A tyrosine on a strand of the bacterial enzyme D,D-heptose 1,7-bisphosphate phosphatase offers a binder both an aromatic ring and an accessible backbone. Around it lie a glutamate-rich helix, strand isoleucines, a histidine and flanking arginines. The binder is a helical, 65-residue minibinder.

Target sequence: MLIILDRDGVINEYDGNYICCADDWHPIPGSIEAVARLCNAGHRIAIATNQSGIARGFYGLEELEAMHEKLECLVEAAGGCIDIIAYCPHHPDDHCHCRKPLTGLLEQIQSHYRLDSLDGAIMVGDSRKDLEAGVAGHCQPVLVRTGNGQDTERHLDARPIPGTEVVVYDNLSNFTDALLSAEGW

Starting binder: RPFNPDRPEDMDALRGRAFRYRQYAGLLDVSDAELDEKVAEAAQRAFERGASLTEASREVRRLLQ

Predicted structure:
Amino acid sequence: MLIILDRDGVINEYDGNYICCADDWHPIPGSIEAVARLCNAGHRIAIATNQSGIARGFYGLEELEAMHEKLECLVEAAGGCIDIIAYCPHHPDDHCHCRKPLTGLLEQIQSHYRLDSLDGAIMVGDSRKDLEAGVAGHCQPVLVRTGNGQDTERHLDARPIPGTEVVVYDNLSNFTDALLSAEGW
Amino acid sequence: RPFNPDRPEDMDALRGRAFRYRQYAGLLDVSDAELDEKVAEAAQRAFERGASLTEASREVRRLLQ
Repeated sequence: MLIILDRDGVINEYDGNYICCADDWHPIPGSIEAVARLCNAGHRIAIATNQSGIARGFYGLEELEAMHEKLECLVEAAGGCIDIIAYCPHHPDDHCHCRKPLTGLLEQIQSHYRLDSLDGAIMVGDSRKDLEAGVAGHCQPVLVRTGNGQDTERHLDARPIPGTEVVVYDNLSNFTDALLSAEGW
Repeated sequence: RPFNPDRPEDMDALRGRAFRYRQYAGLLDVSDAELDEKVAEAAQRAFERGASLTEASREVRRLLQ
């Protein structure tokens, strides 16, 4: 199946501050291996990430590319493959269509695969924006507790996303364990 | 690992990197069809040379210049 991942707080360590270069970009322990395990089980991996640090002037496209090359190299060394990284470079005030919780990044991914619908895809994130983008894009939303995910879980308990239930895991590795165990039936 | 166009994941990854480059470089006049054409050309060259996905991606960038 198609699995769409947020980057920050799902794949890499994230404390709410901008990550401005590859030297400051660090995988969450187990996340690279989880991506590779999903690939080896026949799943397709795409990334949808908001990167407003570009519009804010904190880093440029060269720095973003270096971070994504580091990610891609690590996943490839672990035996996996990332099909596409879709990113939004805009400021929240730019009113673009791609910044999550809007669906423009998911639409780019859908178009890449030439799919009529994202039905059956999974959207994994650590923030409400990820889950809302996933729901609006017709994906099954999944929350991880890494990054902002613990705060997101508490806020969901108080203000659920209408029309869906969000399944929650401790991290991407835990999600991967659960998914692959169910498939091994 | 050498790039192999018969692996769907290699072609999807090459195409995904090409789309990312088009966005970075502001190549607004390059259509999806033109991009796919350059991806296919780069994929064939990479396969013939036993080149990596990274080398194939660089070839797409060269073909777009």

All structures and binding outcomes here are computed predictions, with no experimental measurements behind them.

The binder's first helix initially spans the site, from the target's Arg44 and His112 to its Tyr87 and Glu65. From the other helices, binder Asp36 pairs with target Arg114, and binder Arg61 with target Glu65. Substitutions always refer to the binder.

## Trial 1: positions 8, 16 and 23

Pro8→Glu, Gly16→His and Gln23→Tyr all change the first helix. Pro8 grazes target Arg44, Gly16 lies near target Asp83, Ile84 and His112, and Gln23 rests against target Tyr87, hydrogen-bonding to its backbone.

Following these substitutions, the binder is predicted to bind far more weakly, with no reliable placement. Crowding at position 16 or loss of the Gln23 bond could be responsible, but neither is tested alone.

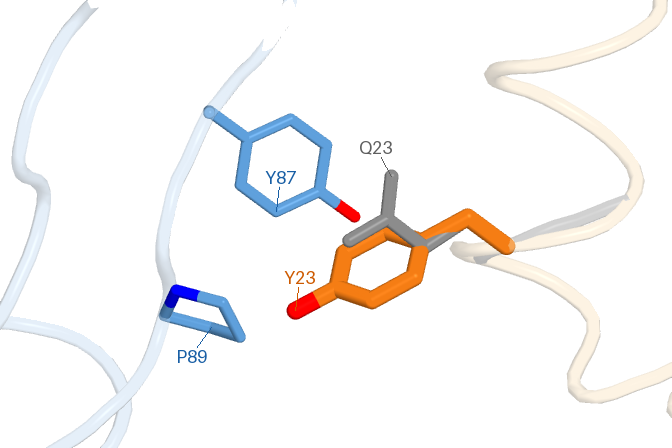
Gln23→Tyr overlaid on the earlier pose near target Tyr87 and Pro89, with the old side chain gray, the new one orange and target residues blue. These views use one predicted model apiece and draw its polar contacts as dashes; a bond that most other predictions lack is treated as absent in the text.

## Trial 2: position 9

Glu9→Gln neutralizes a first-helix side chain that only brushes target Arg44, Cys81 and Asp83.

This variant is predicted to be a much stronger binder and becomes the best design so far. Gln9 settles against target Arg44 and Cys81, probably because it no longer brings a negative charge toward the target's Asp83.

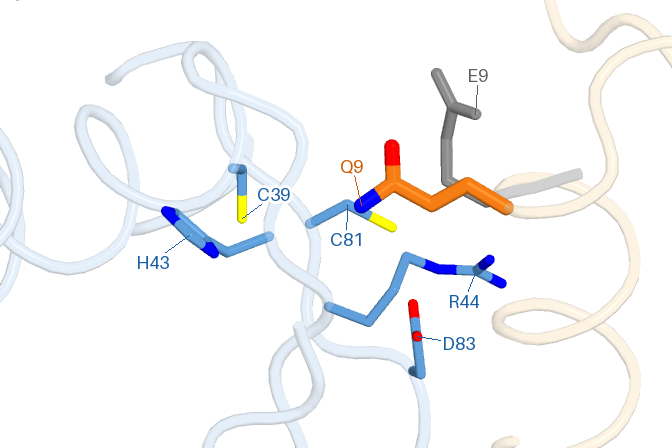
Glu9→Gln beside target Arg44, Cys81 and Asp83.

## Trial 3: position 20

Arg20→Ala removes a first-helix side chain that forms salt bridges with target Glu65 and Glu72 and lies across target Ile85 and Tyr87.

The variant shows reduced predicted binding and is dropped. Ala20 scarcely reaches target Ile85. Binder Tyr24 shifts toward target His68 and Tyr87, apparently without making up for the lost polar contacts.

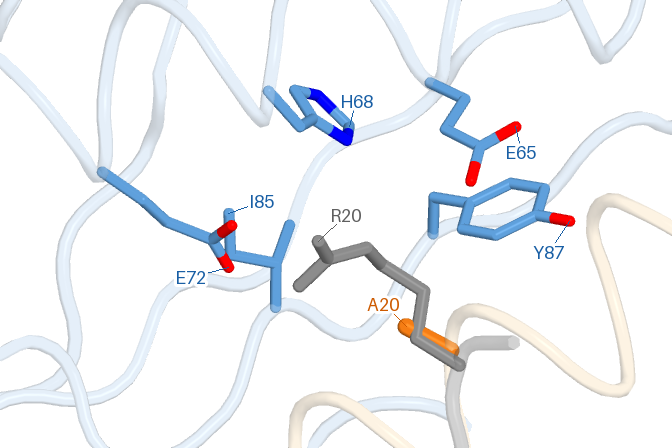
Arg20→Ala among target Glu65, Glu72, Ile85 and Tyr87.

## Trial 4: position 17

Arg17→Phe replaces the first-helix partner of target Glu72 and Glu76, both held through salt bridges.

Following this substitution, modelled binding is far weaker and the complex has no dependable structure. A nonpolar ring likely suits these carboxylates poorly, and Arg17 stays.

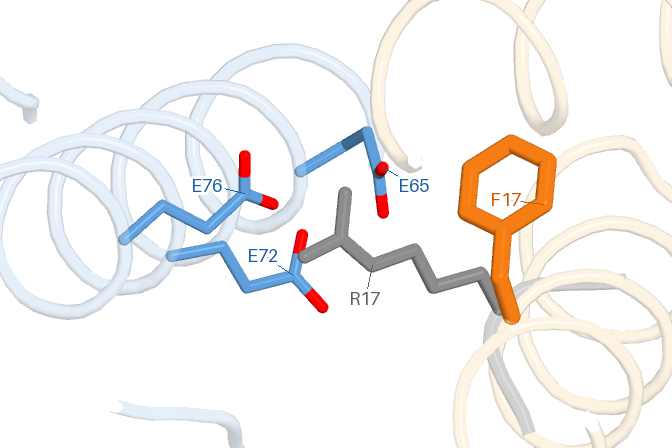
Arg17→Phe overlaid on the earlier pose near target Glu72 and Glu76.

## Trial 5: positions 12, 20 and 36

Asp12→Glu, Arg20→Lys and Asp36→Val each alter a salt-bridging residue. Asp12, on the first helix, pairs with target Arg44, Arg20 with target Glu65 and Glu72, and Asp36, on the second helix, with target Arg114.

The combination is predicted to be a much weaker binder, without a credible docking position, and is discarded. Valine cannot keep its charge pair, and the other substitutions change reach, but their effects cannot be separated here.

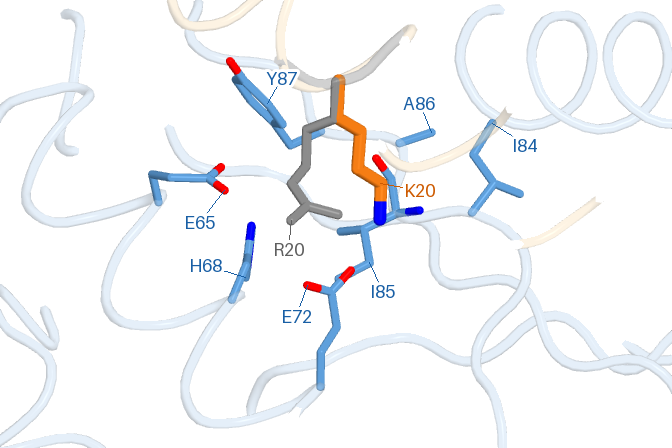
Arg20→Lys overlaid on the earlier pose near target Glu65, Glu72 and Tyr87.

## Trial 6: position 24

Tyr24→His shrinks a ring, late in the first helix, that leans on target Leu61 and Glu65.

The variant shows essentially unchanged predicted binding, so Tyr24 stays. His24 still meets target Leu61, while binder Arg61 loses its salt bridge to target Glu65. The smaller ring seems sufficient here.

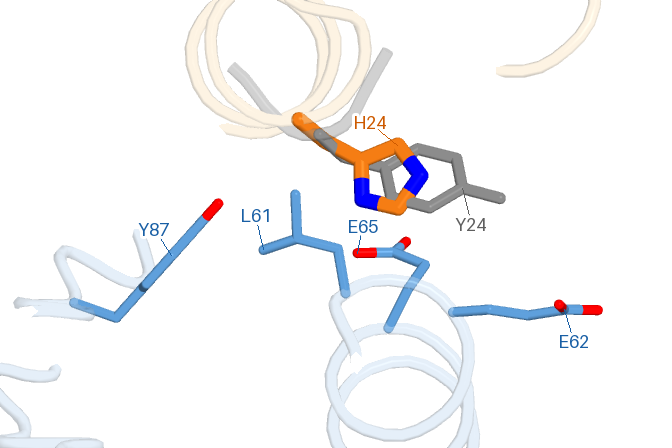
Tyr24→His beside target Leu61, Glu65 and Tyr87.

## Trial 7: position 20

Arg20→Gln puts a neutral amide where arginine bridges target Glu65 and Glu72 and covers target Ile85 and Tyr87.

Following this substitution, the binder is predicted to bind more strongly, making it the best design so far. Gln20 hydrogen-bonds to target Glu72 and the backbone of target Ile85. Binder Arg17 gains a bond to the target's Ile82 backbone, binder Phe19 meets target Ile84, and binder Tyr24 bonds to target His68. This network plausibly replaces the salt bridges, with a polar reach that alanine lacks.

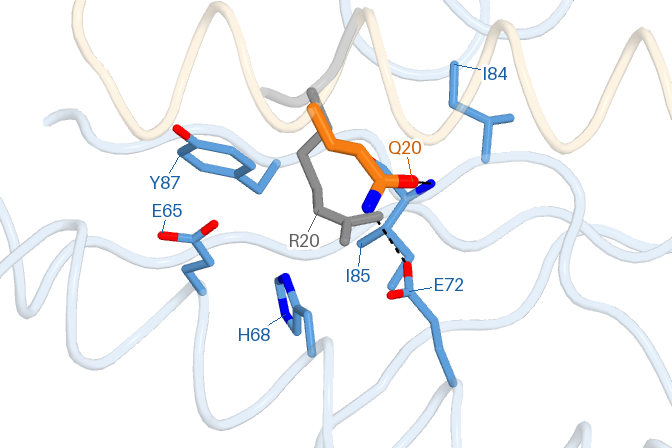
Arg20→Gln among target Glu65, Glu72, Ile85 and Tyr87.

## Trial 8: position 24

Tyr24→Ser removes a ring that now nestles against target Leu64, Glu65 and Tyr87, with a hydrogen bond to target His68.

This variant is expected to be a much weaker binder and is set aside. Ser24 touches target Leu61 and bonds to target Glu65, but the His68 bond goes, as does binder Arg17's hold on the target's Ile82 backbone. The arrangement around Gln20 may depend on the ring.

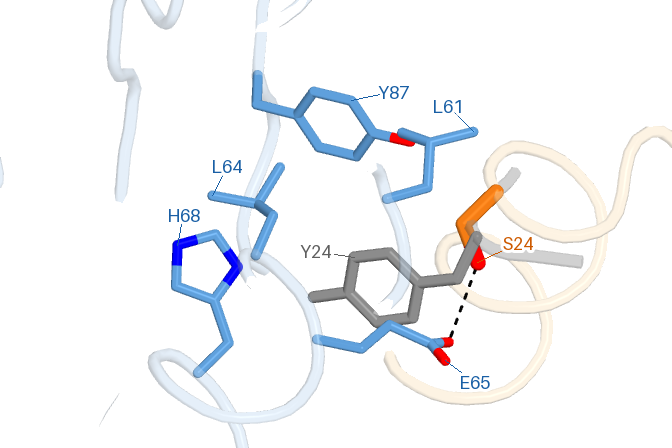
Tyr24→Ser among target Leu64, Glu65, His68 and Tyr87.

## Trial 9: positions 20, 24 and 54

Gln20→Arg, Tyr24→Ser and Thr54→Val come together. Gln20 hydrogen-bonds to target Glu72 and Ile85, Tyr24 to target His68, and Thr54, on the third helix, to target Glu76.

The variant shows improved predicted binding, and all three substitutions enter the best design so far. Arg20 regains its salt bridges and its contact with target Tyr87, whose backbone again bonds to binder Gln23. Ser24 and Val54 only skim the target. Serine's effect evidently depends on context, perhaps because arginine covers Tyr87 in the ring's absence, but no single substitution can take the credit.

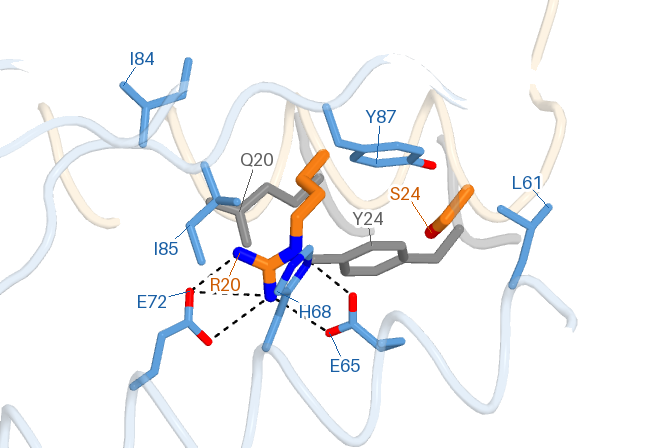
Gln20→Arg and Tyr24→Ser near target Glu65, His68, Glu72 and Tyr87.

## Trial 10: position 53

Leu53→Val shortens a third-helix residue in glancing contact with target Glu76 and Cys81.

Following this substitution, predicted binding is far weaker, and Leu53 stays. The Val53 backbone and binder Ser52 gain hydrogen bonds to target Glu76, but binder Arg17 loses its salt bridge there, and binder Asp36 parts from target Arg114. Leucine may help keep the helices in position.

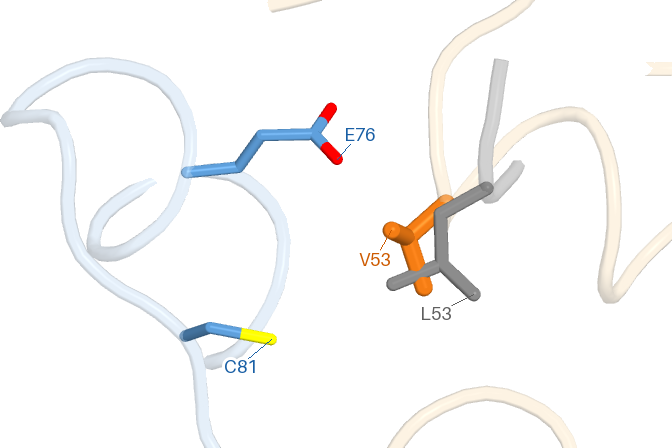
Leu53→Val beside target Glu76 and Cys81.

## Trial 11: position 19

Phe19→Ile exchanges a first-helix ring, resting on target Ile84 and Gln108, for a branched hydrophobic group.

This variant is predicted to be about as effective a binder, so Phe19 remains. Ile19 contacts target Ile84 and His112, while binder Arg61 loses its pairing with target Glu69. Either side chain appears to cover Ile84 adequately.

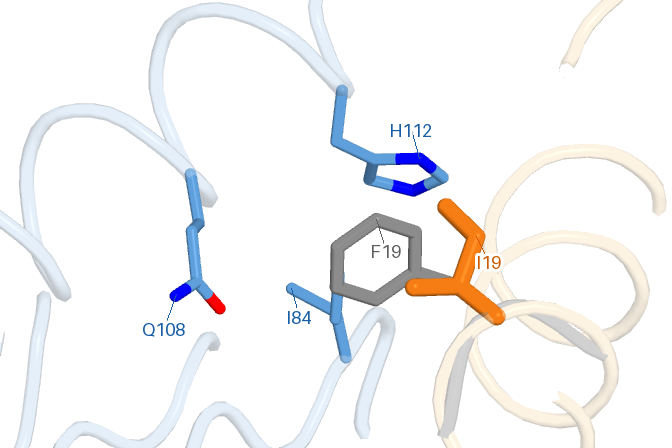
Phe19→Ile among target Ile84, Gln108 and His112.

## Trial 12: position 12

Asp12→Glu, now alone, lengthens the acid that pairs with target Arg44. Asp12 also sits against target Asp83 and Tyr113 and makes a backbone hydrogen bond with target His112.

The variant shows sharply reduced predicted binding and is not kept. Glu12 retains those neighbors and adds a bond to His112, but the Arg44 salt bridge is lost. The extra methylene probably carries the charge out of position.

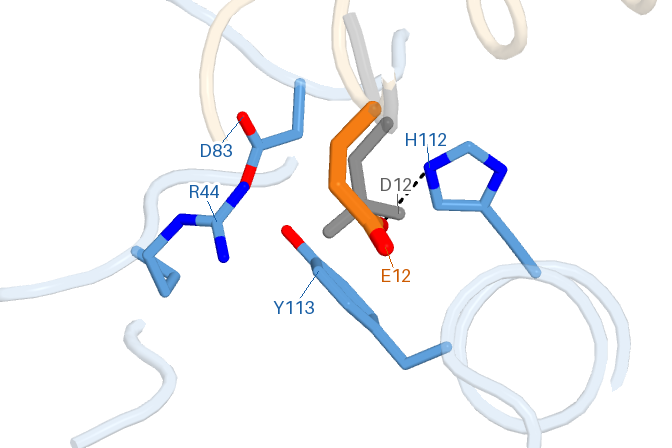
Asp12→Glu among target Arg44, Asp83, His112 and Tyr113.

## Trial 13: position 13

Ala13→Leu enlarges a first-helix residue lying lightly against the target's Cys81, Ile82 and Asp83 loop.

Following this substitution, the binder is expected to bind far more weakly, and no trustworthy complex emerges. There may be too little room for leucine, and Ala13 stays.

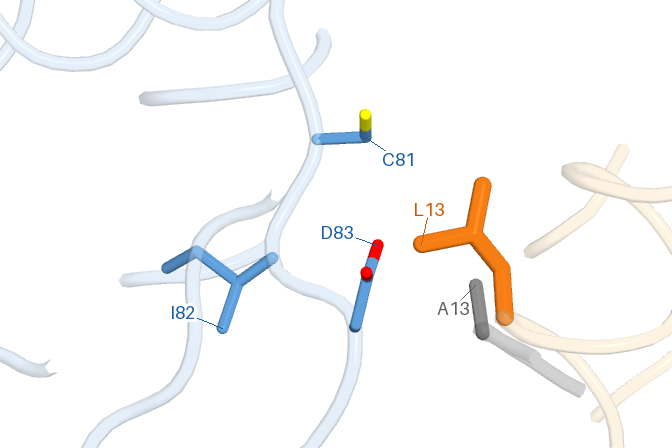
Ala13→Leu overlaid on the earlier pose near target Cys81, Ile82 and Asp83.

## Trial 14: position 13

Ala13→Ile presents a differently branched side chain to the same target loop.

This variant is predicted to be a weaker binder and is dropped. Ile13 presses against target Cys81 and Asp83, which lose contact with binder Gln9 and Asp12, respectively. New contacts form at target Glu65, but the bulk seems to ease this end of the helix away.

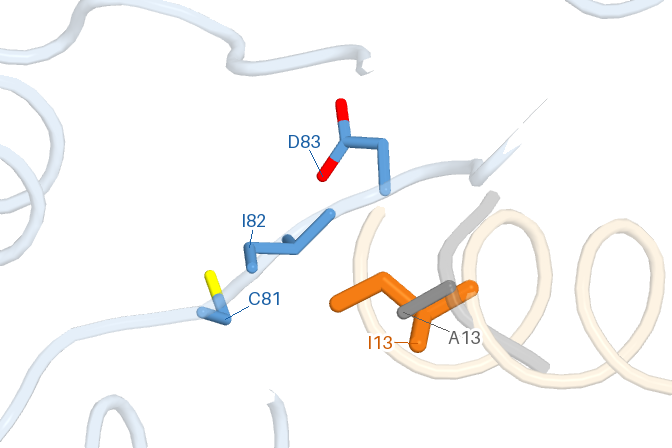
Ala13→Ile beside target Cys81, Ile82 and Asp83.

## Trial 15: positions 9, 13 and 20

Gln9→Lys, Ala13→Thr and Arg20→Leu run along the first helix. Gln9 touches target Arg44 and Cys81, Ala13 borders the target's Cys81 loop, and Arg20 bridges target Glu65 and Glu72.

The variant shows greatly reduced predicted binding, lacks a convincing placement and is discarded. Charge repulsion near target Arg44, crowding at the loop and lost salt bridges are all possible causes.

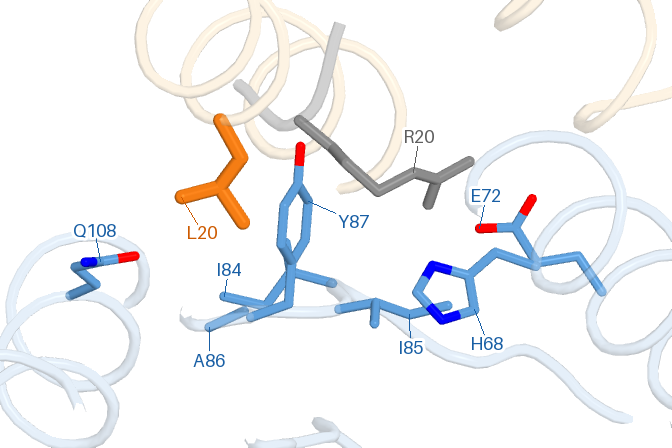
Arg20→Leu overlaid on the earlier pose near target Glu72, Ile85 and Tyr87.

## Trial 16: position 1

Arg1→Phe changes the binder's N-terminal loop, at a residue with no lasting target contact.

Following this substitution, modelled binding is far weaker and the binder's position is uncertain. The contacts do not explain this. Arg1 stays.

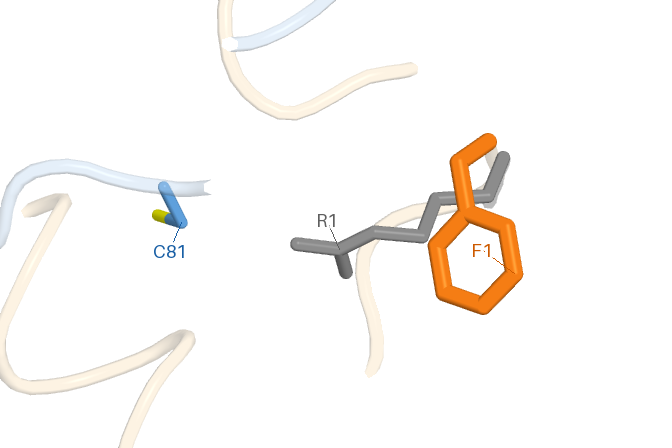
Arg1→Phe overlaid on the earlier pose, with target Cys81.

## Trial 17: position 15

Arg15→Thr shortens a first-helix residue that lies along target His112 and hydrogen-bonds to it, near the like-charged target Arg114.

This variant is predicted to be a weaker binder and is not kept. Thr15 still touches His112 but loses the bond. Binder Asp12 leaves target Asp83 and Tyr113, and binder Arg17 releases target Glu76, despite gains at target Glu65. Arginine's reach seems to outweigh any repulsion.

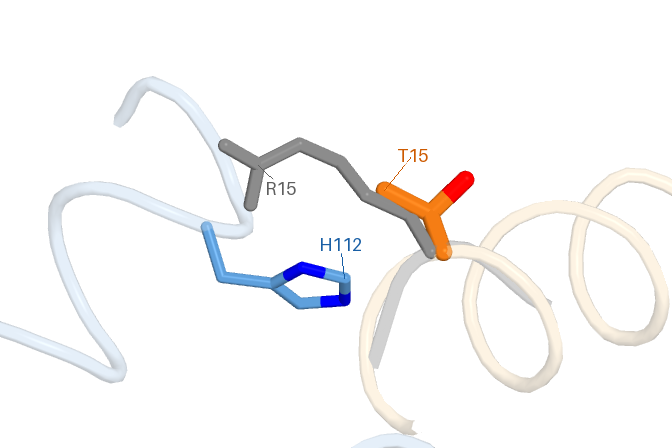
Arg15→Thr beside target His112.

## What the predictions favor

The best design overall comes from trial 9 and differs from the start by Glu9→Gln, Tyr24→Ser and Thr54→Val. It is predicted to bind far more strongly than the start, with a confidently modelled interface.

Final binder: RPFNPDRPQDMDALRGRAFRYRQSAGLLDVSDAELDEKVAEAAQRAFERGASLVEASREVRRLLQ

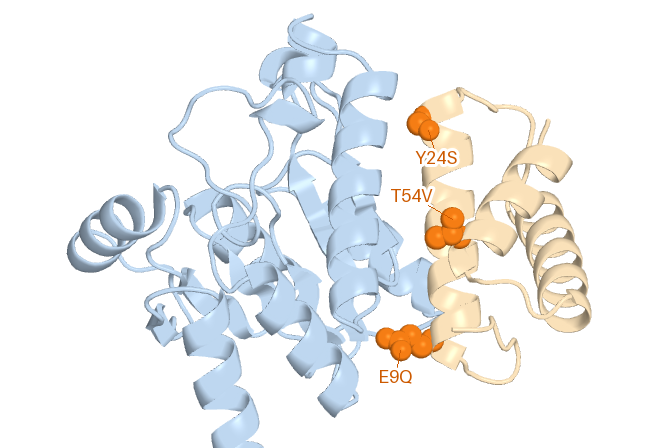
The final complex, with the target pale blue, the binder pale orange and side chains that differ from the start as orange spheres.

The predictions favor a first helix that follows the target's charge pattern. Toward the target's Arg44 and Asp83, they favor neutral glutamine at binder position 9, short aspartate at 12 and small alanine at 13. Arginine suits position 15, against target His112, and position 17, against target Glu72 and Glu76. Position 19 accepts phenylalanine or isoleucine over target Ile84.

Positions 20 and 24 are best chosen together: glutamine with tyrosine, or arginine with serine alongside Val54. Binder Gln23 bonds to the target's Tyr87 backbone, Asp36 pairs with target Arg114, and Arg61 with target Glu65 and Glu69, though none is tested alone.

The predictions disfavor glutamate at 9 or 12, bulk at 13, shortening Arg15, a nonpolar ring at 17 and alanine at 20. They also favor keeping Leu53 and Arg1, even though these make little or no direct contact with the target.